Mutating a minibinder against a Capsicum LEA-2 domain protein

The target is the late embryogenesis abundant protein LEA-2 subgroup domain-containing protein from Capsicum.

Target sequence: MKGKEMKPILKIVSLQLPKGLEVTNTTMLGNWLLNISITNPNDDYGINFMEQKLVISYENNHLAKDVIGPFRMPKRNSTFVFVNVTTAPETVVNKSILEEAEADRNSDRILIFFVRINMRYEYVYPGYSNQEKMRLYCYDLKVQFGNDPKDKAELIEPEKINYAGTVL

Starting binder: KLDLDLILERALEAAEEIEKKSESDSEDEKDDEEEFDKLMFELAKELKKHVGDDESDRFIEQVMKALAGMDDKEFIDFLKELIEQLQ

Predicted structure:
């Protein structure tokens, strides 16, 4: 008689680019600071998180990658995880995408990013464990820029981020 | 008028025509993960050209639900077909 397992809930609470985003001839350079909330909604299970992979993308280009964890969460608990990652220096972005990004930033001062998080975790109950992998896509991350590309930029409307996840 | 149900059906049919080549225990196929991310972004962008945000989000969730029984190769083929039909 075990209760049903409930997937962990992940939300991006904030995202900042403290020195903005430098669009060069070949890439988009930035330092990405994310605050992520993770909730274990289970009444009966703890969750042991293993390494989680996070990727930040603009259109079809990966800009930055990080690894989160491992860590453990008791039943009915929430925590915040902080990510601090920089665009990999070897990152190459298609020139037409870079030109589109500059045009959009100059016009609306908003660029839209995409985050994927691969989670590996294990539900834990006395005498029982079950491991899952979940792929979570977070899209419509609207980041607002200042007049100067080097000014701090921040995620706006985090409540409007759309999340889609599947257990593998 | 765009028929998302038909597009989903055609993409599932196309992915199924590609026989499963391996019993997937592949947890370290990093090239496939990069392809997934690019295709998911492309799908979301193509959908926004045709439908509003709410309908786009619902279709993405249907796509993610359809993936529950697919291996990575089937998923990549499925996503490529979806994007092609939207273009």
């Amino acid at each position: 008689m075990k209760g049903k397992e409930m997937k962990p809930i992940l939300k991006i609470v904030s995202l900042q680019l403290p020195k903005g985003l430098e669009v060069t001839n070949t890439t988009m350079l930035g330092n990405w600071l994310l605050n992520i909330s993770i909730t274990n909604p289970n009444d009966d299970y703890g969750i042991n998180f293993m390494e989680q992979k996070l990727v930040i993308s603009y259109e079809n280009n990966h800009l930055a990658k990080d690894v989160i964890g491992p860590f453990r969460m008791p039943k009915r608990n929430s925590t915040f995880v902080f990510v601090n990652v920089t665009t990999a220096p070897e990152t190459v972005v298609n020139k037409s995408i870079l030109e589109e990004a500059e045009a959009d930033r100059n016009s609306d001062r908003i660029l839209i990013f995409f985050v994927r998080i691969n989670m590996r975790y294990e539900y834990v109950y006395p005498g029982y464990s079950n491991q899952e992998k979940m792929r979570l896509y977070c899209y419509d991350l609207k980041v607002q820029f200042g007049n100067d590309p080097k000014d701090k930029a921040e995620l706006i409307e985090p409540e409007k981020i759309n999340y889609a996840g599947t257990v593998l | 008028k765009l028929d998302l149900d038909l597009i989903l059906e055609r993409a599932l049919e196309a992915a199924e025509e590609i026989e499963k080549k391996s019993e997937s225990d592949s947890e370290d196929e990093k090239d496939d993960e990069e392809e997934f991310d690019k295709l998911m972004f492309e799908l979301a962008k193509e959908l926004k050209k045709h439908v509003g945000d709410d309908e786009s989000d619902r279709f993405i969730e249907q796509v993610m639900k359809a993936l529950a029984g697919m291996d990575d190769k089937e998923f990549i083929d499925f996503l490529k077909e979806l994007i092609e039909q939207l273009q």

All structures and effects below come from computer modelling, so they are plausible predictions that have not been checked by experiment.

Trial 1. A68->E has an essentially neutral predicted effect. The alanine, in a binder loop, only grazes the target's T166 and V167. Glutamate does the same and also brushes the target's K7, without forming a salt bridge. The starting design remains the running best.

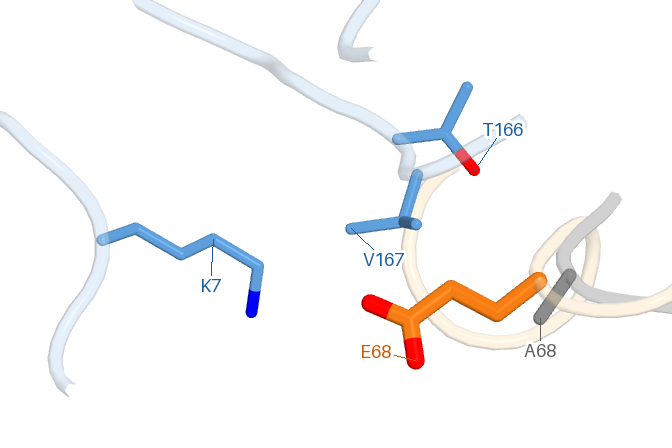
A68->E near the target's K7, T166 and V167, with the old side chain in gray, the new one in orange and target residues in blue. Dashes in these pictures mark polar contacts in a single prediction; the discussion ignores those that don't recur across predictions.

Trial 2. For F41->L the prediction is also neutral. On binder helix 2, phenylalanine lies against the target's E59 and F114, whereas leucine meets F114 and Y139. The binder shifts, gaining contacts with the target's H62 but losing polar links to N118, D140 and N162. These changes may roughly cancel, and F41 stays.

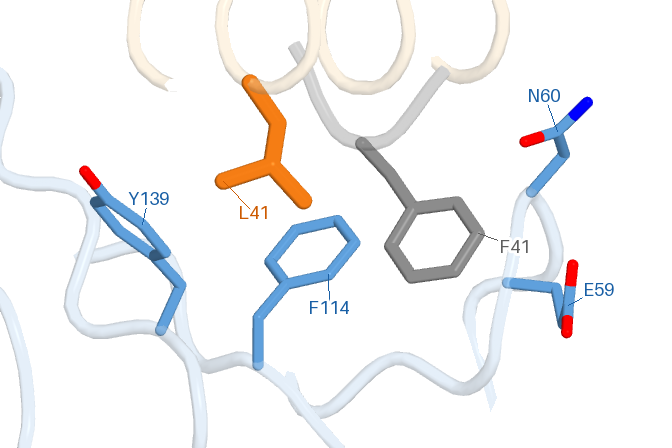
F41->L with the target's E59, N60, F114 and Y139.

Trial 3. With A44->V, the predicted effect is positive. The alanine on helix 2 has no consistent contact with the target, while valine reaches the target's Y139. Its two extra methyl groups probably fill space beside the aromatic ring. This design becomes the running best.

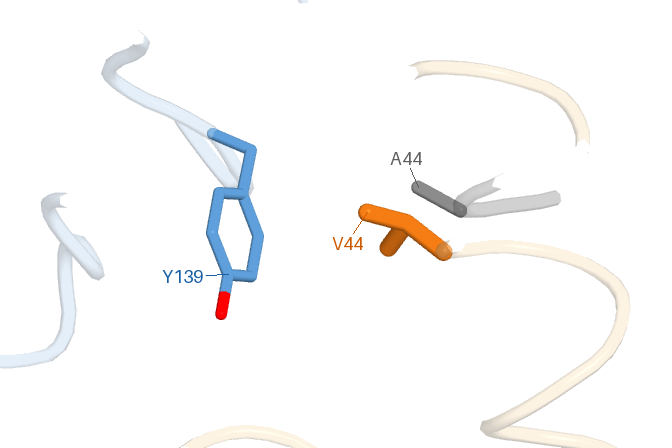
A44->V beside the target's Y139.

Trial 4. D37->H has a strongly negative predicted effect. The aspartate on helix 2 forms a salt bridge with the target's R116, hydrogen-bonds to H62 and rests against Y137. With histidine, the model cannot place the binder reliably. A bulkier, mostly uncharged ring is presumably a poor substitute for a carboxylate beside arginine, and D37 is kept.

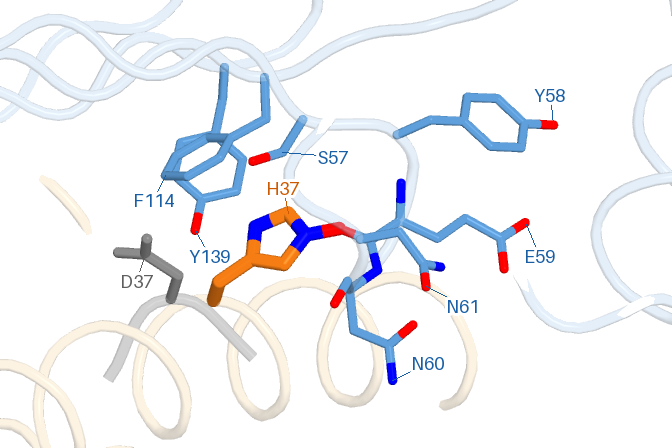
D37->H with target residues including E59, N60, F114 and Y139.

Trial 5. The predicted effect of E33->D/M40->F is positive. In the loop before helix 2, the shorter acid keeps the salt bridges to the target's K53 and R116 and the hydrogen bond to N118, and adds a bridge to R135. On helix 2, methionine touches the target's Y137, while phenylalanine spans both Y137 and Y139. Better charge pairing and broader aromatic packing could each contribute. Both mutations enter the running best.

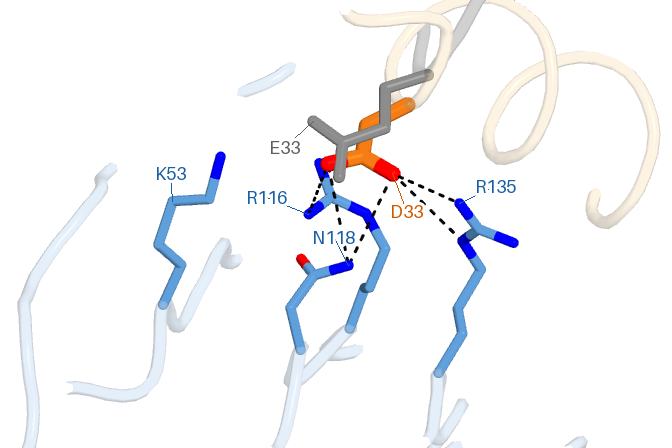
E33->D with the target's K53, R116, N118 and R135.

Trial 6. K38->R/F40->K comes out strongly negative in the prediction, with no dependable bound arrangement. In the running best, K38 only skims the target's N60, while F40 covers Y137 and Y139. Putting a charge in place of that ring seems the likelier problem, though the two mutations are not separated. Neither is kept.

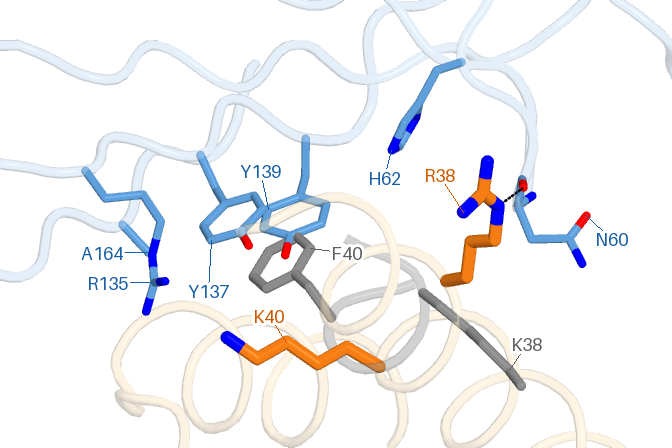
K38->R/F40->K with target residues including N60, Y137 and Y139.

Trial 7. For D33->E/F40->P/F41->L, the predicted effect is strongly negative, and the binder has no reliable placement. The mutations alter the acid facing the target's K53, R116 and R135, the ring on its two tyrosines, and the ring against E59, N60 and F114. E33 and L41 are each tolerated in earlier designs, so suspicion falls on proline, which removes an aromatic side chain and probably distorts helix 2. The running best is unchanged.

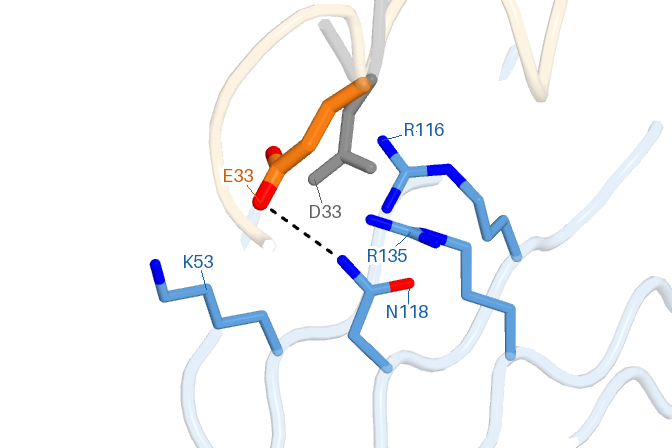
D33->E with the target's K53, R116, N118 and R135.

Trial 8. D37->G gives a strongly negative predicted effect, leaving the model unsure where the binder sits. Glycine has no side chain to pair with the target's R116, hydrogen-bond to H62 and Y137, or lean on F114. Since both a larger and a smaller residue fare badly, crowding alone is unlikely to explain this position's sensitivity. D37 stays.

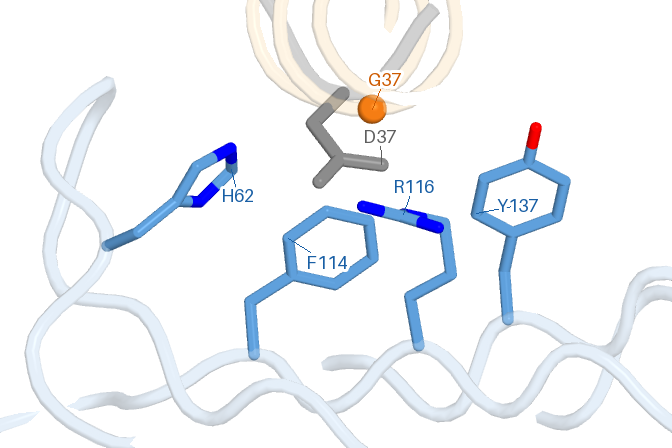
D37->G with the target's H62, F114, R116 and Y137.

Trial 9. M70->K is predicted to be neutral. Neither side chain at this binder loop position keeps in contact with the target. Elsewhere, the binder's D33 loses its hydrogen bond to the target's N118 at no evident cost. The mutation is not adopted here.

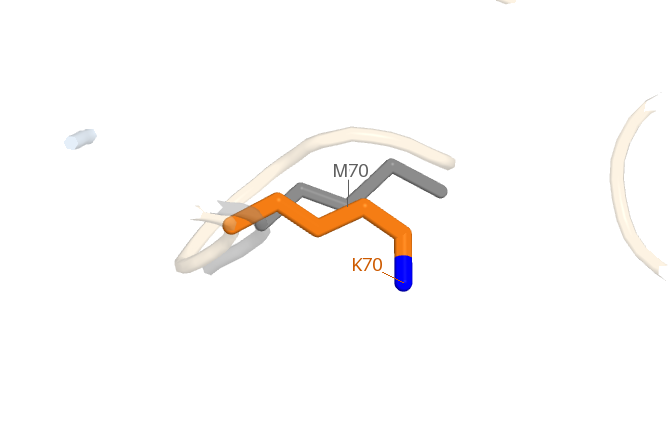
M70->K, with no target residue near enough to be drawn.

Trial 10. The predicted effect of F75->I is negligible. Phenylalanine on binder helix 4 rests against the target's T166, and isoleucine gives up that contact, which suggests it contributes little. The running best keeps F75.

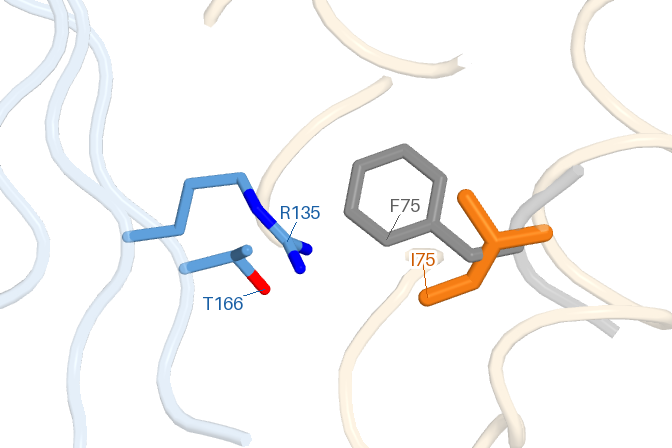
F75->I with the target's R135 and T166.

Trial 11. With D37->N/F41->M/A68->V, the predicted effect is strongly negative, and no trustworthy complex emerges. Asparagine is close to aspartate in shape but cannot form the salt bridge with the target's R116, a plausible cause given the other results at 37. However, the binder also loses the F41 ring beside the target's F114 and gains bulk near T166 and V167, so the blame is uncertain. All three are discarded.

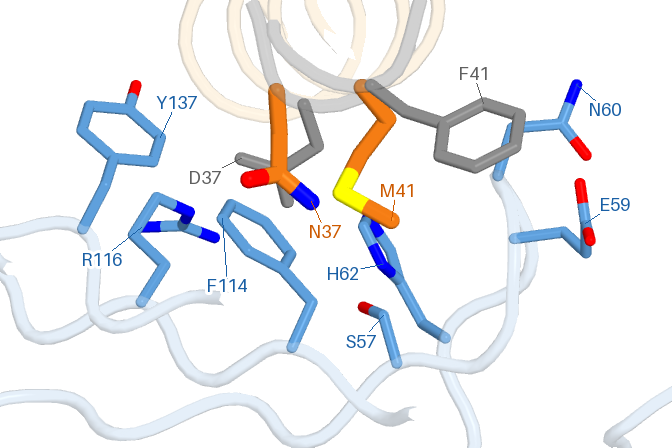
D37->N/F41->M with target residues including E59, H62, F114, R116 and Y137.

Trial 12. D57->P/M70->K/D72->E has a positive predicted effect. On binder helix 3, D57 hydrogen-bonds to the target's Y139 and N162 but sits close to another negative charge, the target's D140. Proline gives up those bonds and removes the repulsion while still touching N162. On helix 4, D72 only just reaches the target's R135, whereas the longer glutamate forms a salt bridge. K70 again makes no lasting contact and is neutral alone, so the other two are the likelier contributors. All three join the running best.

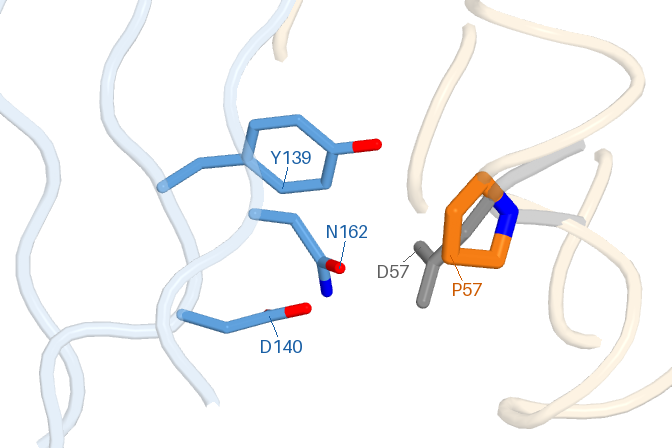
D57->P with the target's Y139, D140 and N162.

Trial 13. For K38->L/F40->L, the prediction is negative. Leucine at 38 touches the target's N60 just as lysine does. At 40, phenylalanine contacts the target's Y137, Y139 and A164, while leucine keeps only Y137 and picks up F114. The binder's F36, D37 and F41 each lose a contact too. Leucine may be too small to span the tyrosines, although its effect is not isolated. The pair is dropped.

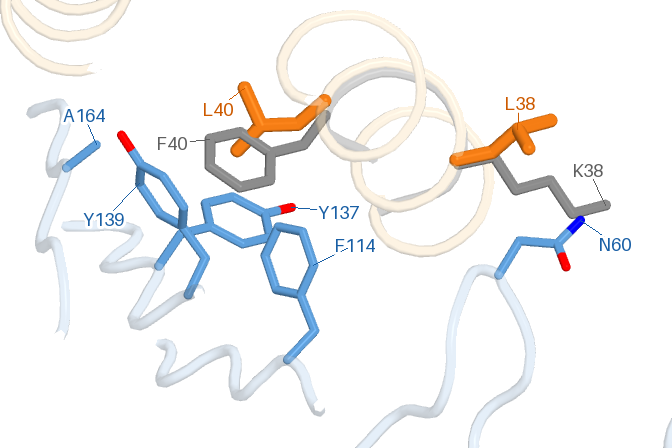
K38->L/F40->L with the target's N60, F114, Y137, Y139 and A164.

Trial 14. The predicted effect of D37->E/V44->E/K48->L is strongly negative, with no convincing placement of the binder. Glutamate at 37 keeps the charge but may be too long for the network around the target's H62, R116 and Y137. Meanwhile, a charge replaces the valine against the target's Y139, and leucine cannot make K48's salt bridge to the target's D140. Any of these could be responsible, and none is carried forward.

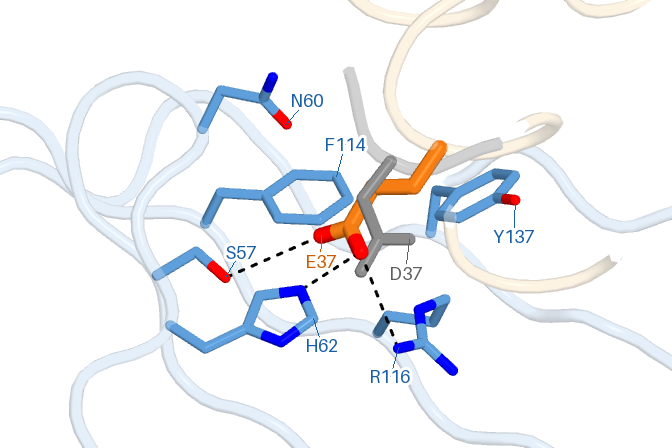
D37->E with target residues including H62, F114, R116 and Y137.

Trial 15. K38->Q makes no appreciable predicted difference. Lysine lies against the target's N60, and glutamine touches it more lightly, so neither the charge nor close packing seems important here. K38 stays.

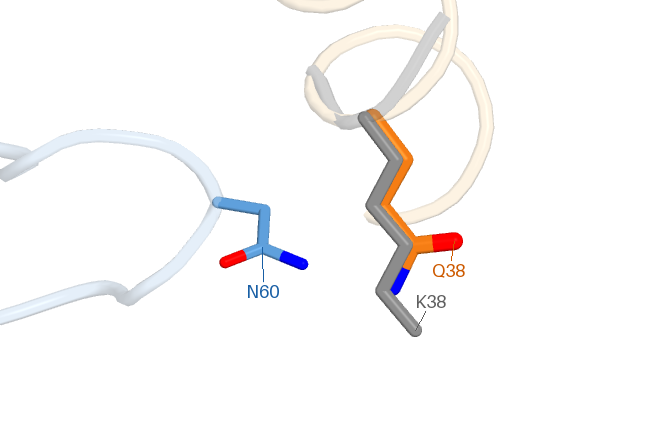
K38->Q beside the target's N60.

Trial 16. With F36->G/Q85->E, the predicted effect is positive. F36 on helix 2 leans on the target's R135 and hydrogen-bonds through its backbone to Y137, while glycine only grazes both. Position 85 on helix 4 has no regular target contact either way. Elsewhere, the binder's A68 gains a backbone hydrogen bond to the target's T166, and F75 moves from T166 to R135, while D37 and F41 each lose a contact. Removing the ring may let the binder settle differently, but the contacts do not clearly explain the gain or assign it to one mutation. Both enter the running best.

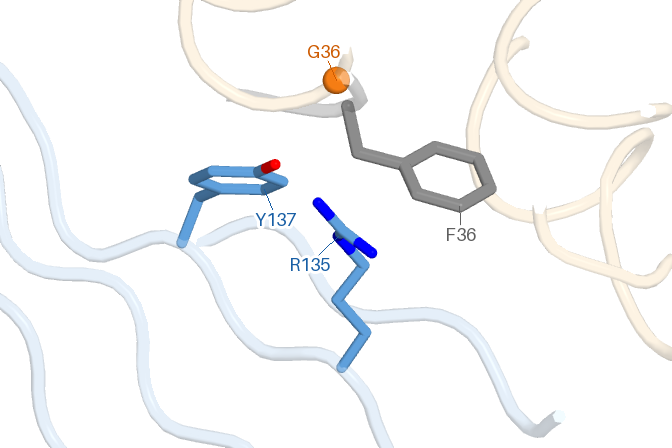
F36->G with the target's R135 and Y137.

Trial 17. E72->D is neutral in the prediction. Both acids form a salt bridge with the target's R135, and the binder's F75 gains a contact with Y137. Side-chain length at 72 appears to matter little in this design, which hints that P57 drives the gain in trial 12. E72 is retained.

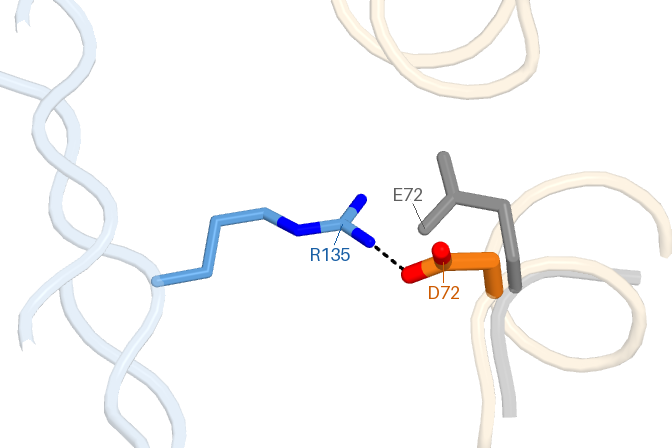
E72->D beside the target's R135.

The best design overall comes from trial 16 and carries E33->D/F36->G/M40->F/A44->V/D57->P/M70->K/D72->E/Q85->E. Its predicted improvement over the start is large, and its interface is modelled with confidence.

Final binder: KLDLDLILERALEAAEEIEKKSESDSEDEKDDDEEGDKLFFELVKELKKHVGDDESPRFIEQVMKALAGKDEKEFIDFLKELIEELQ

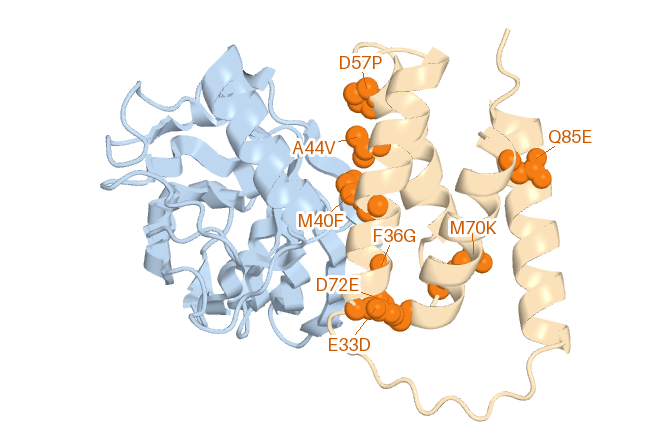
The whole final complex, with the target in pale blue, the binder in pale orange and side chains that differ from the start as orange spheres.

What the predictions favor against this target is a hydrophobic core on its strands, flanked by matched charges. The clearest preference is aspartate at binder position 37, pairing with the target's R116 and R135 and hydrogen-bonding to H62 and Y137. Further acids suit that basic patch: the binder's D32 meets K53 in the final model, and either acid at 72 meets R135. The target's D140 pairs with the binder's K48, and the favored design has proline in place of the nearby acid at 57.

For the core, the predictions favor an aromatic ring at binder position 40 across the target's Y137 and Y139, valine over alanine at 44, and a hydrophobic side chain at 41 against F114. The binder's I60 and M64, never varied, extend this packing over the tyrosines and A164 to T166, while the backbone at 68 and 69 hydrogen-bonds to the target's T166 and V167. Binder positions 38, 68, 70 and 75 tolerate the single mutations tried, and 36 needs no large side chain. The predictions argue most against replacing D37 and, less conclusively, against leucine, lysine or proline at 40 or a charge at 44.